User: I have an antibody Fv designed against the major pilus subunit operon regulatory protein of Escherichia coli. How does it sit on the target?

Target: MSEYMKNEILEFLNRHNGGKTAEIAEALAVTDYQARYYLLLLEKEGMVQRSPLRRGMATYWFLKGEMQAGQNCSSTT

Starting design: VH: QVQLQESGPGLVKPSETLSLTCTVSGFSIKYYFWHWVRQAPGKGLEWLGVIDDDGDKSYNTPFTSRLTISVDTSKNQFSLKLSSVTAADTAVYYCARGGLGGFAHWGQGTLVTVSS VL: EIVLTQSPDFQSVTPKEKVTITCRASQSVGSFLHWYQQKPDQSPKLLIKHASTLESGIPSRFSGSGSGTDFTLTINSLEAEDAATYYCQQSYNAYSTFGQGTKLEIK

Modelled complex:
């Protein structure tokens, strides 16, 4: 169960080049609390990273190392 | 190795503020959800609230006006303040690490008595 | 608020007998339902997570079943050390709740 949810999140982040907790929760048909739980585990494992904290702003999640805007990593297949 | 330890005054006067701190050792407070639970003598478990490492929190509805939970990641601690206490707030207070698989790690609990 | 109602509130049981405790949720919690054992003057101890997964170090005589709104904790062949109060707890969202507890005593 836990590994399935983690893989689903990683696939979402890969396809969408990041995402908000609420977007991930909606896509996986889980609560925001559940999505955030798995995202925190993935961050602890070094698989994802969250955007810099800003008061009042939603946290945005990326695959580890993919937070750079303007870098064209997707130019290859 | 992993331990949660509640600390704070064991006696609080009515109308004052109950203040407790949970010190976490053996792992980082980052990446997890942190809960407070209490148990009045002879009664069941009552969930009070949760905070994550970003300071996002949820409180049990009856406590929303009196309860404050906070986190200090630099000290690896999270805290509880409950204002305007009465005798009904006398309980053993537990801190716990939470998650979707329940609470596997609990503090030993600390009794707080509200009495004149 | 998701209310959890346990049954029975109290049960006096004979050693080696099978014990069944139920927990009913006021709305679906999927499999996010957990069971705890608490002995006097001790912190609660997690027994079963996600409705049916036995926590590490818990004897195999304990088992859990159910999903959605109806959940069961079973103790096969009760031991004297199992005299305790048992709680269910849901973690479906951030707002958690506990059942009222079921006290087991040995005859």
């Amino acid at each position: 169960m836990s590994e399935y949810m983690k893989n689903e999140i990683l696939e979402f982040l890969n396809r969408h080049n990041g995402g908000k907790t609420a977007e991930i929760a909606e896509a996986l048909a889980v609560t925001d609390y559940q999505a955030r739980y798995y995202l925190l585990l993935l961050e602890k494992e070094g698989m994802v990273q969250r955007s810099p904290l800003r008061r009042g702003m939603a946290t945005y999640w990326f695959l580890k190392g993919e937070m750079q805007a303007g870098q064209n990593c997707s130019s290859t297949t | 190795q992993v331990q949660l330890q509640e600390s704070g005054p064991g006696l609080v006067k009515p109308s004052e503020t109950l203040s407790l701190t949970c010190t976490v050792s053996g792992f980082s407070i980052k990446y997890y959800f942190w809960h407070w639970v209490r148990q009045a003598p002879g009664k069941g478990l009552e969930w009070l609230g949760v905070i994550d490492d970003d300071g996002d929190k949820s409180y049990n509805t009856p406590f929303t006006s009196r309860l404050t939970i906070s986190v200090d990641t630099s000290k690896n601690q999270f805290s509880l303040k409950l204002s305007s206490v009465t005798a009904a707030d006398t309980a053993v207070y537990y801190c716990a690490r939470g998650g979707l698989g329940g609470f596997a790690h609990w503090g030993q609990g600390t009794l707080v008595t509200v009495s004149s | 608020e998701i209310v959890l109602t346990q049954s029975p509130d109290f049960q006096s049981v004979t050693p080696k007998e099978k014990v069944t405790i139920t927990c009913r949720a006021s709305q679906s919690v999927g499999s996010f339902l957990h069971w705890y054992q608490q002995k006097p003057d001790q912190s609660p101890k997690l027994l079963i997570k996600h409705a049916s997964t036995l926590e590490s170090g818990i004897p195999s005589r304990f088992s859990g079943s159910g999903s959605g709104t109806d959940f069961t904790l079973t103790i096969n062949s009760l031991e004297a050390e199992d005299a305790a109060t048992y709680y269910c707890q849901q973690s479906y969202n951030a707002y958690s709740t506990f059942g009222q507890g079921t006290k087991l005593e040995i005859k």

Expert: It has no reliable predicted placement. Every binding verdict here, like every structure, comes from computation rather than measurement. Numbering is sequential along each chain.

User: Weaker or stronger: the binder with heavy-chain F33L and D53Y plus light-chain N93W?

Expert: These sit in CDR-H1, H2 and L3, with no dependable contacts. The prediction is neither: the candidate is equally poor and still unplaced.

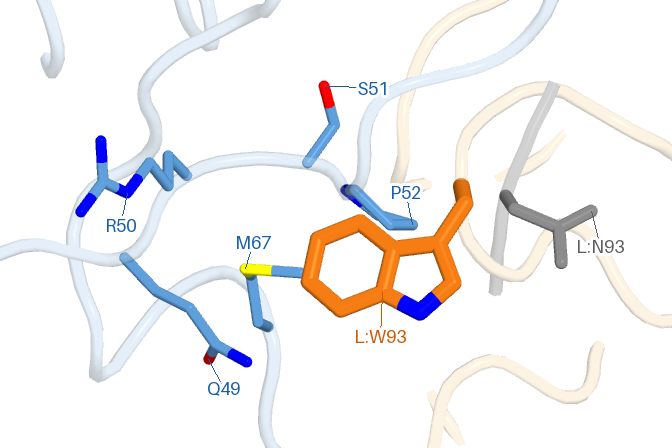
Light-chain N93W near target Q49, R50 and P52, with the old binder overlaid on the new pose (old side chain gray, new orange, target blue). Only one of the repeated predictions is pictured each time, with dashes for its possible hydrogen bonds; the text counts only contacts that most of the models share.

User: In the model, does light-chain A94L tighten or loosen the complex?

Expert: This CDR-L3 alanine has no assignable partner. The modelled complex stays just as poor, and the larger leucine brings no settled pose.

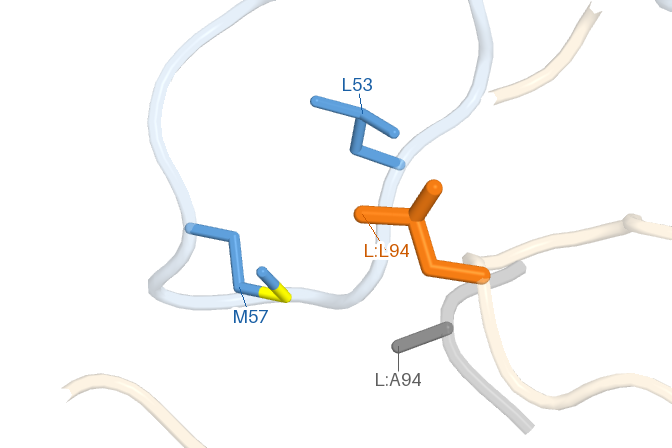
Light-chain A94L near target L53 and M57, with the old binder overlaid on the new pose.

User: Do heavy-chain D54S and light-chain N93S weaken binding?

Expert: Their starting contacts are uncertain. Predicted binding looks unaffected, and placement remains doubtful with both serines.

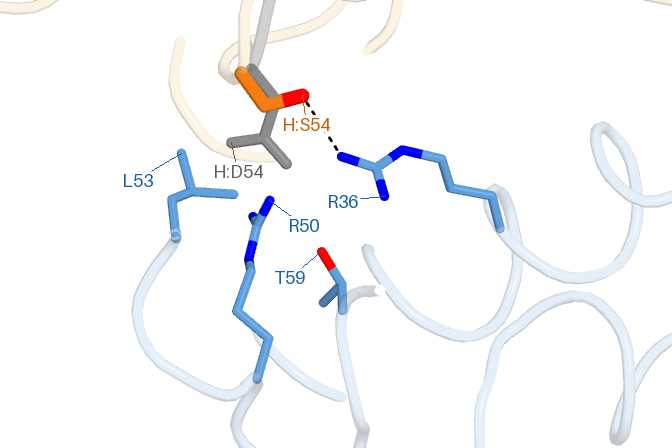
Heavy-chain D54S near target R36, R50, L53 and T59.

User: How would heavy-chain D52Y, D54Y and L100F fare against the best design so far?

Expert: These CDR-H2 and H3 residues lack defined partners. The candidate is likely just as poor; the added aromatic rings establish no clear interface.

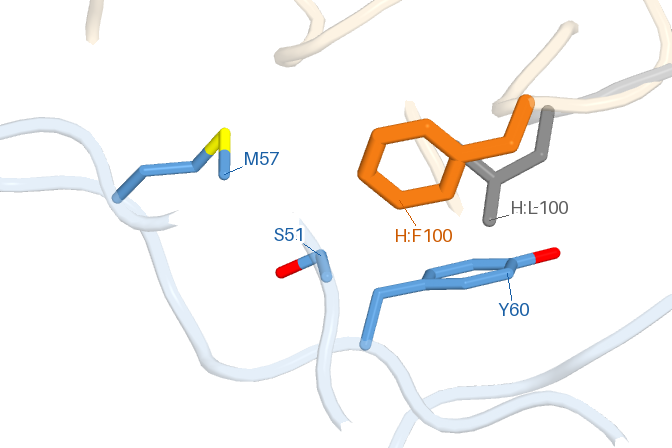
Heavy-chain L100F near target S51, M57 and Y60, with the old binder overlaid on the new pose.

User: Weaker or stronger with light-chain A94D?

Expert: This puts a charge on the unplaced CDR-L3 loop. Predicted binding is equally poor and the pose unresolved, so the starting design stays.

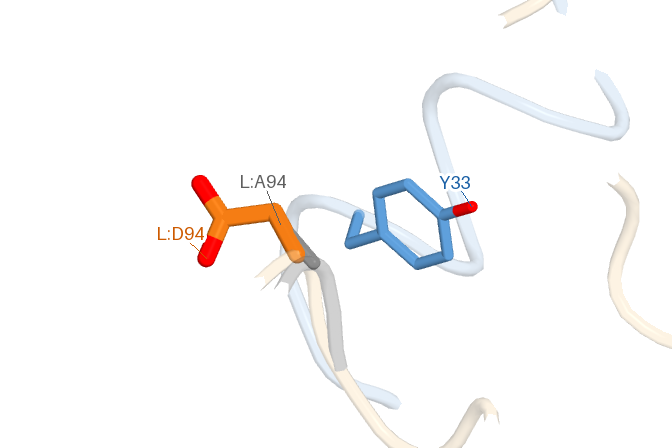
Light-chain A94D near target Y33.

User: Does light-chain S31R tighten or loosen the modelled complex?

Expert: This CDR-L1 serine has no trustworthy contacts. The swap tightens the modelled complex and is kept. A pose emerges, but the arginine has no consistent target partner, so its contacts don't explain the gain.

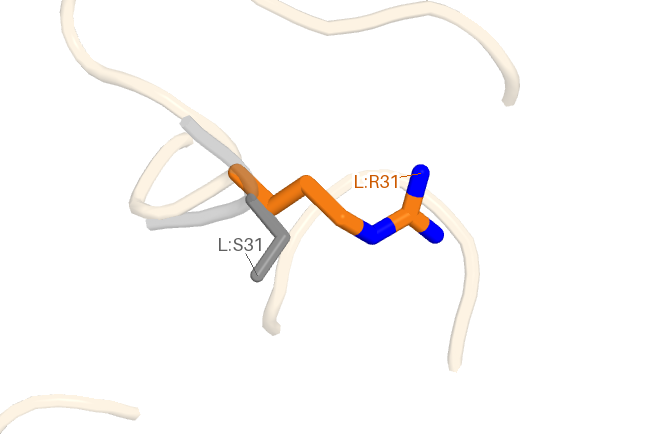
Light-chain S31R, with no target residue close enough to draw.

User: Does heavy-chain L100V weaken binding?

Expert: This CDR-H3 leucine rests against target Y33, Q34, Y37 and Y38. Predicted binding looks unaffected. Valine reaches the same helical patch, suggesting a smaller hydrophobic side chain suffices. Leucine stays.

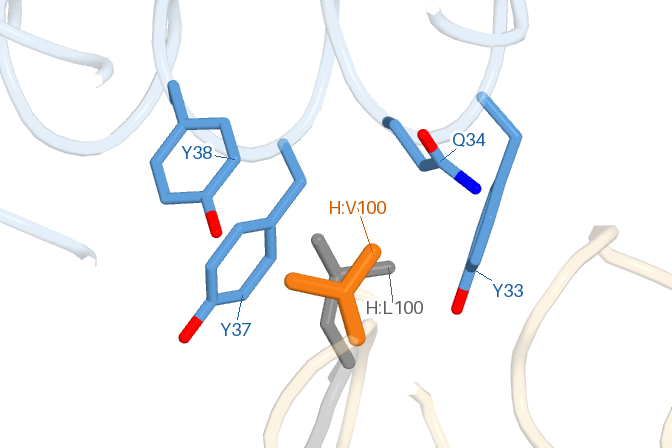
Heavy-chain L100V with target Y33, Q34, Y37 and Y38.

User: How would heavy-chain G55E and D56Y with light-chain S96V fare?

Expert: None of the old residues holds a lasting target contact. The candidate is likely better than the best design so far, and all three swaps carry forward. Heavy-chain Y56 now lies against target Y33 and R36, while the other two remain unengaged. A ring suits both aromatic and arginine neighbours, making tyrosine a plausible contributor, though its effect isn't isolated.

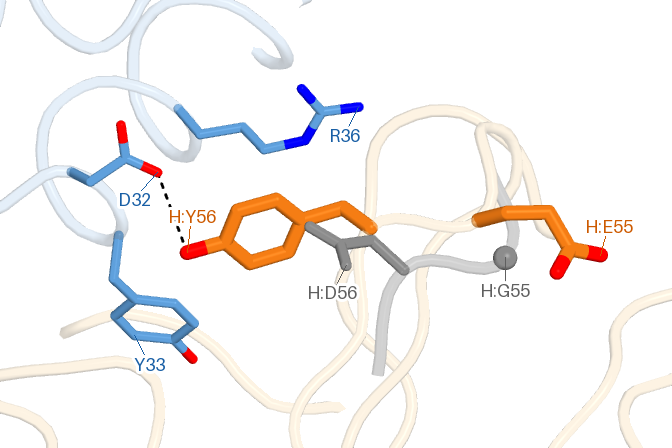
Heavy-chain D56Y and G55E with target D32, Y33 and R36.

User: Weaker or stronger with light-chain F32L and Y95S?

Expert: The phenylalanine meets target Q34; the tyrosine has no regular partner. The prediction is stronger, and both swaps are kept. Leucine still meets target Q34, and serine stays free. Trimming bulk may help the loops settle, but the contacts don't show why or which swap matters.

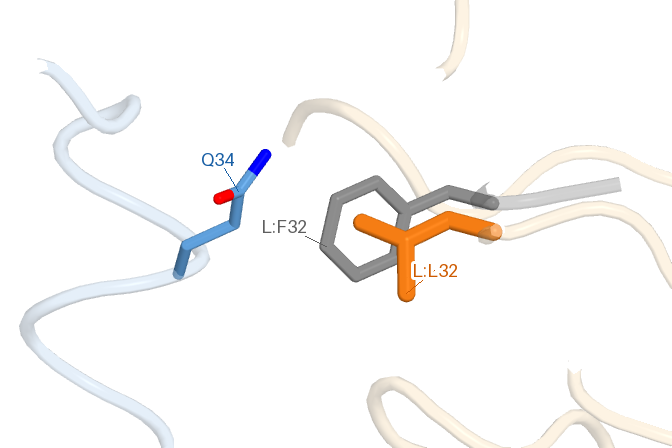
Light-chain F32L with target Q34.

User: Does heavy-chain F33M tighten or loosen the modelled complex?

Expert: This CDR-H1 ring nestles among target Y33, R36, Y37 and L40. Modelled binding is about unchanged. Methionine keeps those neighbours, probably because its flexible, nonpolar chain fills similar space. Phenylalanine stays.

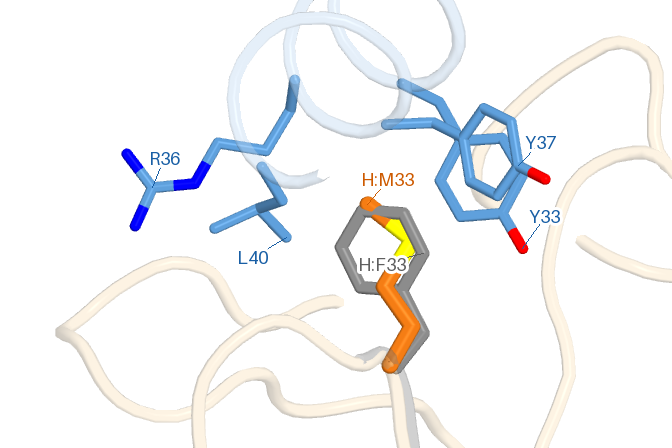
Heavy-chain F33M with target Y33, R36, Y37 and L40.

User: Does light-chain N93T weaken binding?

Expert: The asparagine only grazes target T31 and Y33. Yes, predicted binding weakens, so the swap is dropped. Threonine grazes the same residues, but heavy-chain Y56 loses contact with target Y33, suggesting an indirect cost.

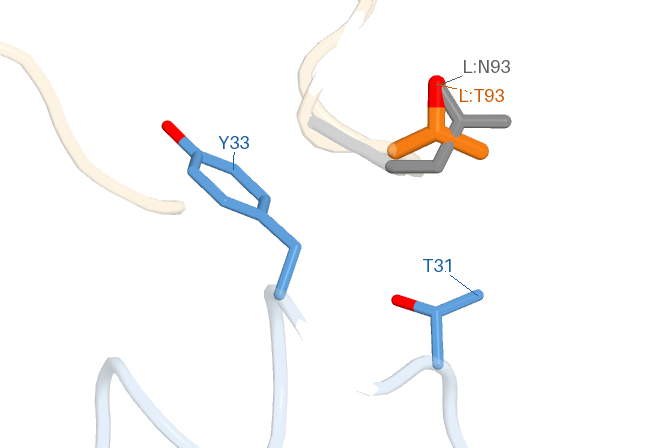
Light-chain N93T with target T31 and Y33.

User: How would heavy-chain E55G with light-chain A94G and V96L fare?

Expert: The glutamate has no firm partner, the alanine presses on target Y33, and the valine brushes it. The candidate is likely slightly worse and isn't kept. Light-chain L96 now leans on target Y33 while light-chain G94 hardly reaches it. Heavy-chain G55 skims target R36, which loses its salt bridge to heavy-chain D54. The glycines may loosen the loops, offsetting new heavy-chain V50 and G99 contacts with target Y33.

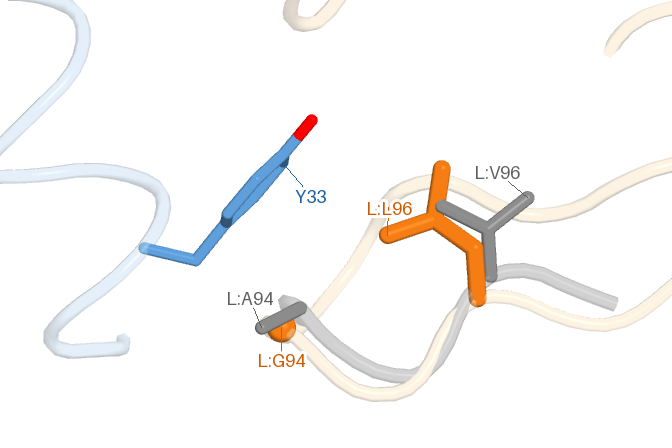
Light-chain A94G and V96L with target Y33.

User: Weaker or stronger with heavy-chain D54E and Y56S?

Expert: The aspartate forms salt bridges with target R36 and R50; the tyrosine lies against target Y33 and R36. The prediction is far weaker, so both are dropped. Glutamate keeps target R50 and reaches L53 and T59, but loses R36. Serine hydrogen-bonds to target R36 without replacing the ring's packing. That lost packing may be costly, though the swaps aren't separated.

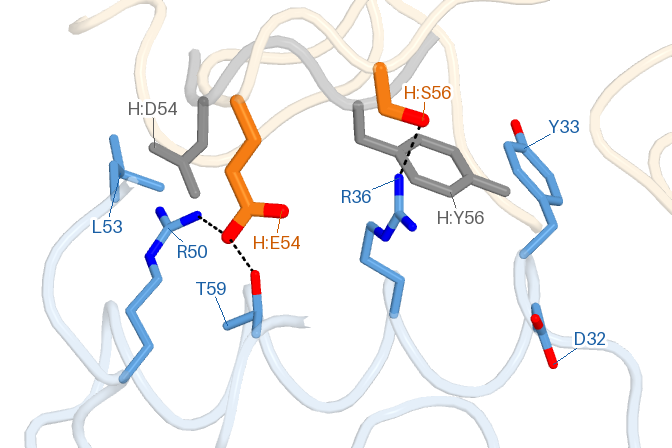
Heavy-chain D54E and Y56S with target Y33, R36, R50, L53 and T59.

User: Does heavy-chain L100I tighten or loosen the modelled complex?

Expert: Leucine covers target Y33, Q34, Y37 and Y38. In the model it does neither, so leucine stays. Isoleucine, similarly hydrophobic, covers the same patch. Heavy-chain D54 loses its salt bridges here without evident cost, suggesting they aren't essential.

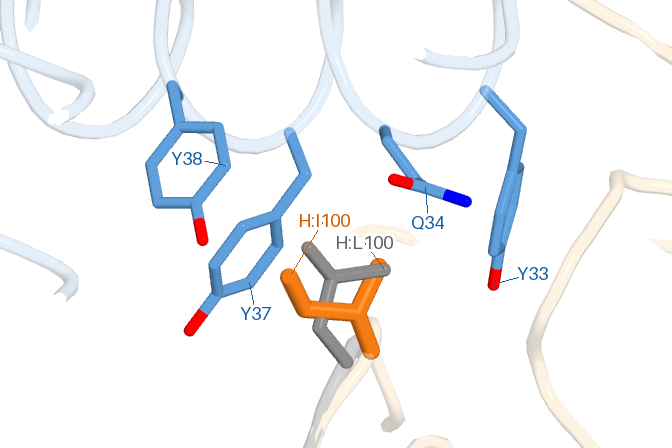
Heavy-chain L100I with target Y33, Q34, Y37 and Y38.

User: Does light-chain L32I weaken binding?

Expert: The leucine sits against target Q34. Yes, predicted binding falls, and leucine stays. Isoleucine touches the same residue, so that contact doesn't explain the loss; branching nearer the backbone may suit this loop less well.

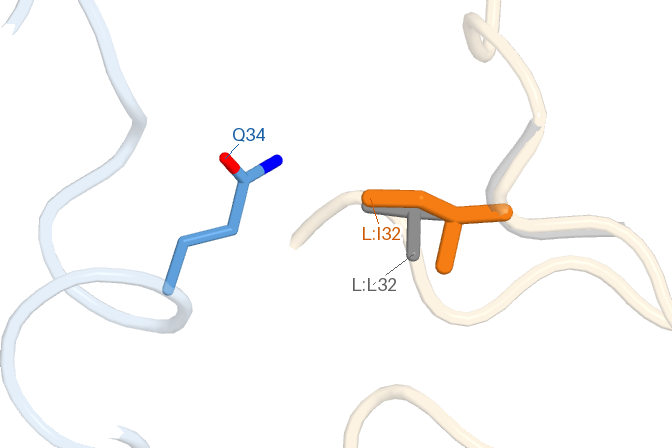
Light-chain L32I with target Q34.

User: How would heavy-chain H35R and L100S fare against the best design so far?

Expert: The histidine hydrogen-bonds to target Y33, and the leucine spans target Y33, Q34, Y37 and Y38. The candidate is likely far worse and is dropped. No reliable pose remains. Arginine may crowd the interface while serine removes hydrophobic surface, but either swap could be responsible.

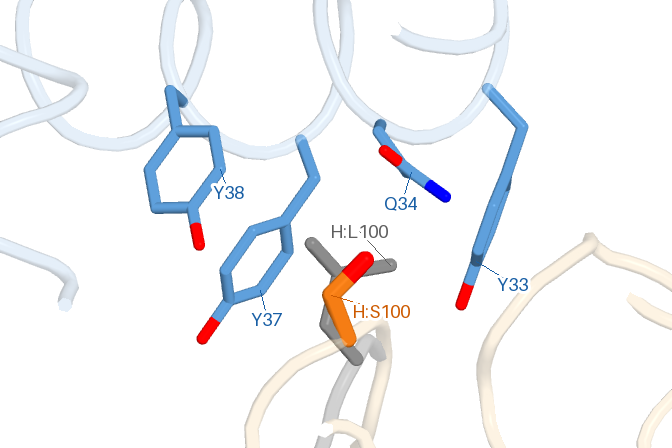
Heavy-chain L100S with target Y33, Q34, Y37 and Y38.

User: Which design is best overall, and what does this target want?

Expert: The best carries heavy-chain G55E and D56Y with light-chain S31R, F32L, Y95S and S96V. It is predicted to bind far better than the start, with moderate confidence in its interface.

Final design: VH: QVQLQESGPGLVKPSETLSLTCTVSGFSIKYYFWHWVRQAPGKGLEWLGVIDDDEYKSYNTPFTSRLTISVDTSKNQFSLKLSSVTAADTAVYYCARGGLGGFAHWGQGTLVTVSS VL: EIVLTQSPDFQSVTPKEKVTITCRASQSVGRLLHWYQQKPDQSPKLLIKHASTLESGIPSRFSGSGSGTDFTLTINSLEAEDAATYYCQQSYNASVTFGQGTKLEIK

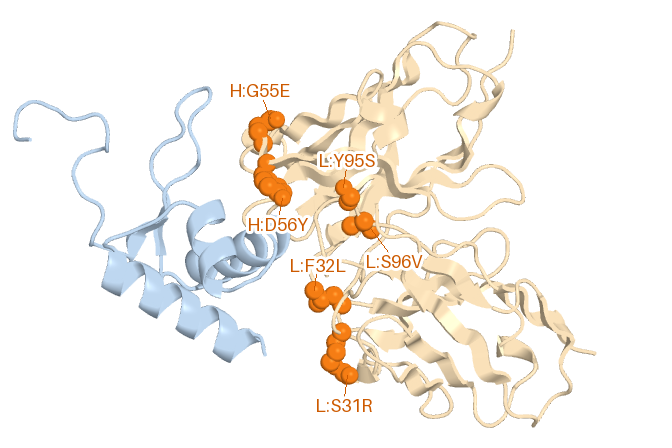
The final complex, with the target pale blue, the binder pale orange and side chains that differ from the start as orange spheres.

The predictions favor hydrophobic cover over the target's helical face from Y33 to L40: phenylalanine or methionine at heavy-chain 33, and leucine, valine or isoleucine at heavy-chain 100. Around target Y33, they favor a design with tyrosine at heavy-chain 56, a hydrogen-bonding histidine at heavy-chain 35 and alanine at light-chain 94. Light-chain L32 meets target Q34, and light-chain Y92 makes backbone hydrogen bonds with target T31 and Q34.

Alongside, the acidic heavy-chain D52, D53 and D54 complement target R36 and R50, while heavy-chain Y31 and Y32 rest on target K44.

The predictions disfavor light-chain L32I and N93T, which both add branching near the backbone. Above all, they disfavor the paired swaps that replace heavy-chain Y56 or L100 with serine, although the accompanying swaps may share the blame.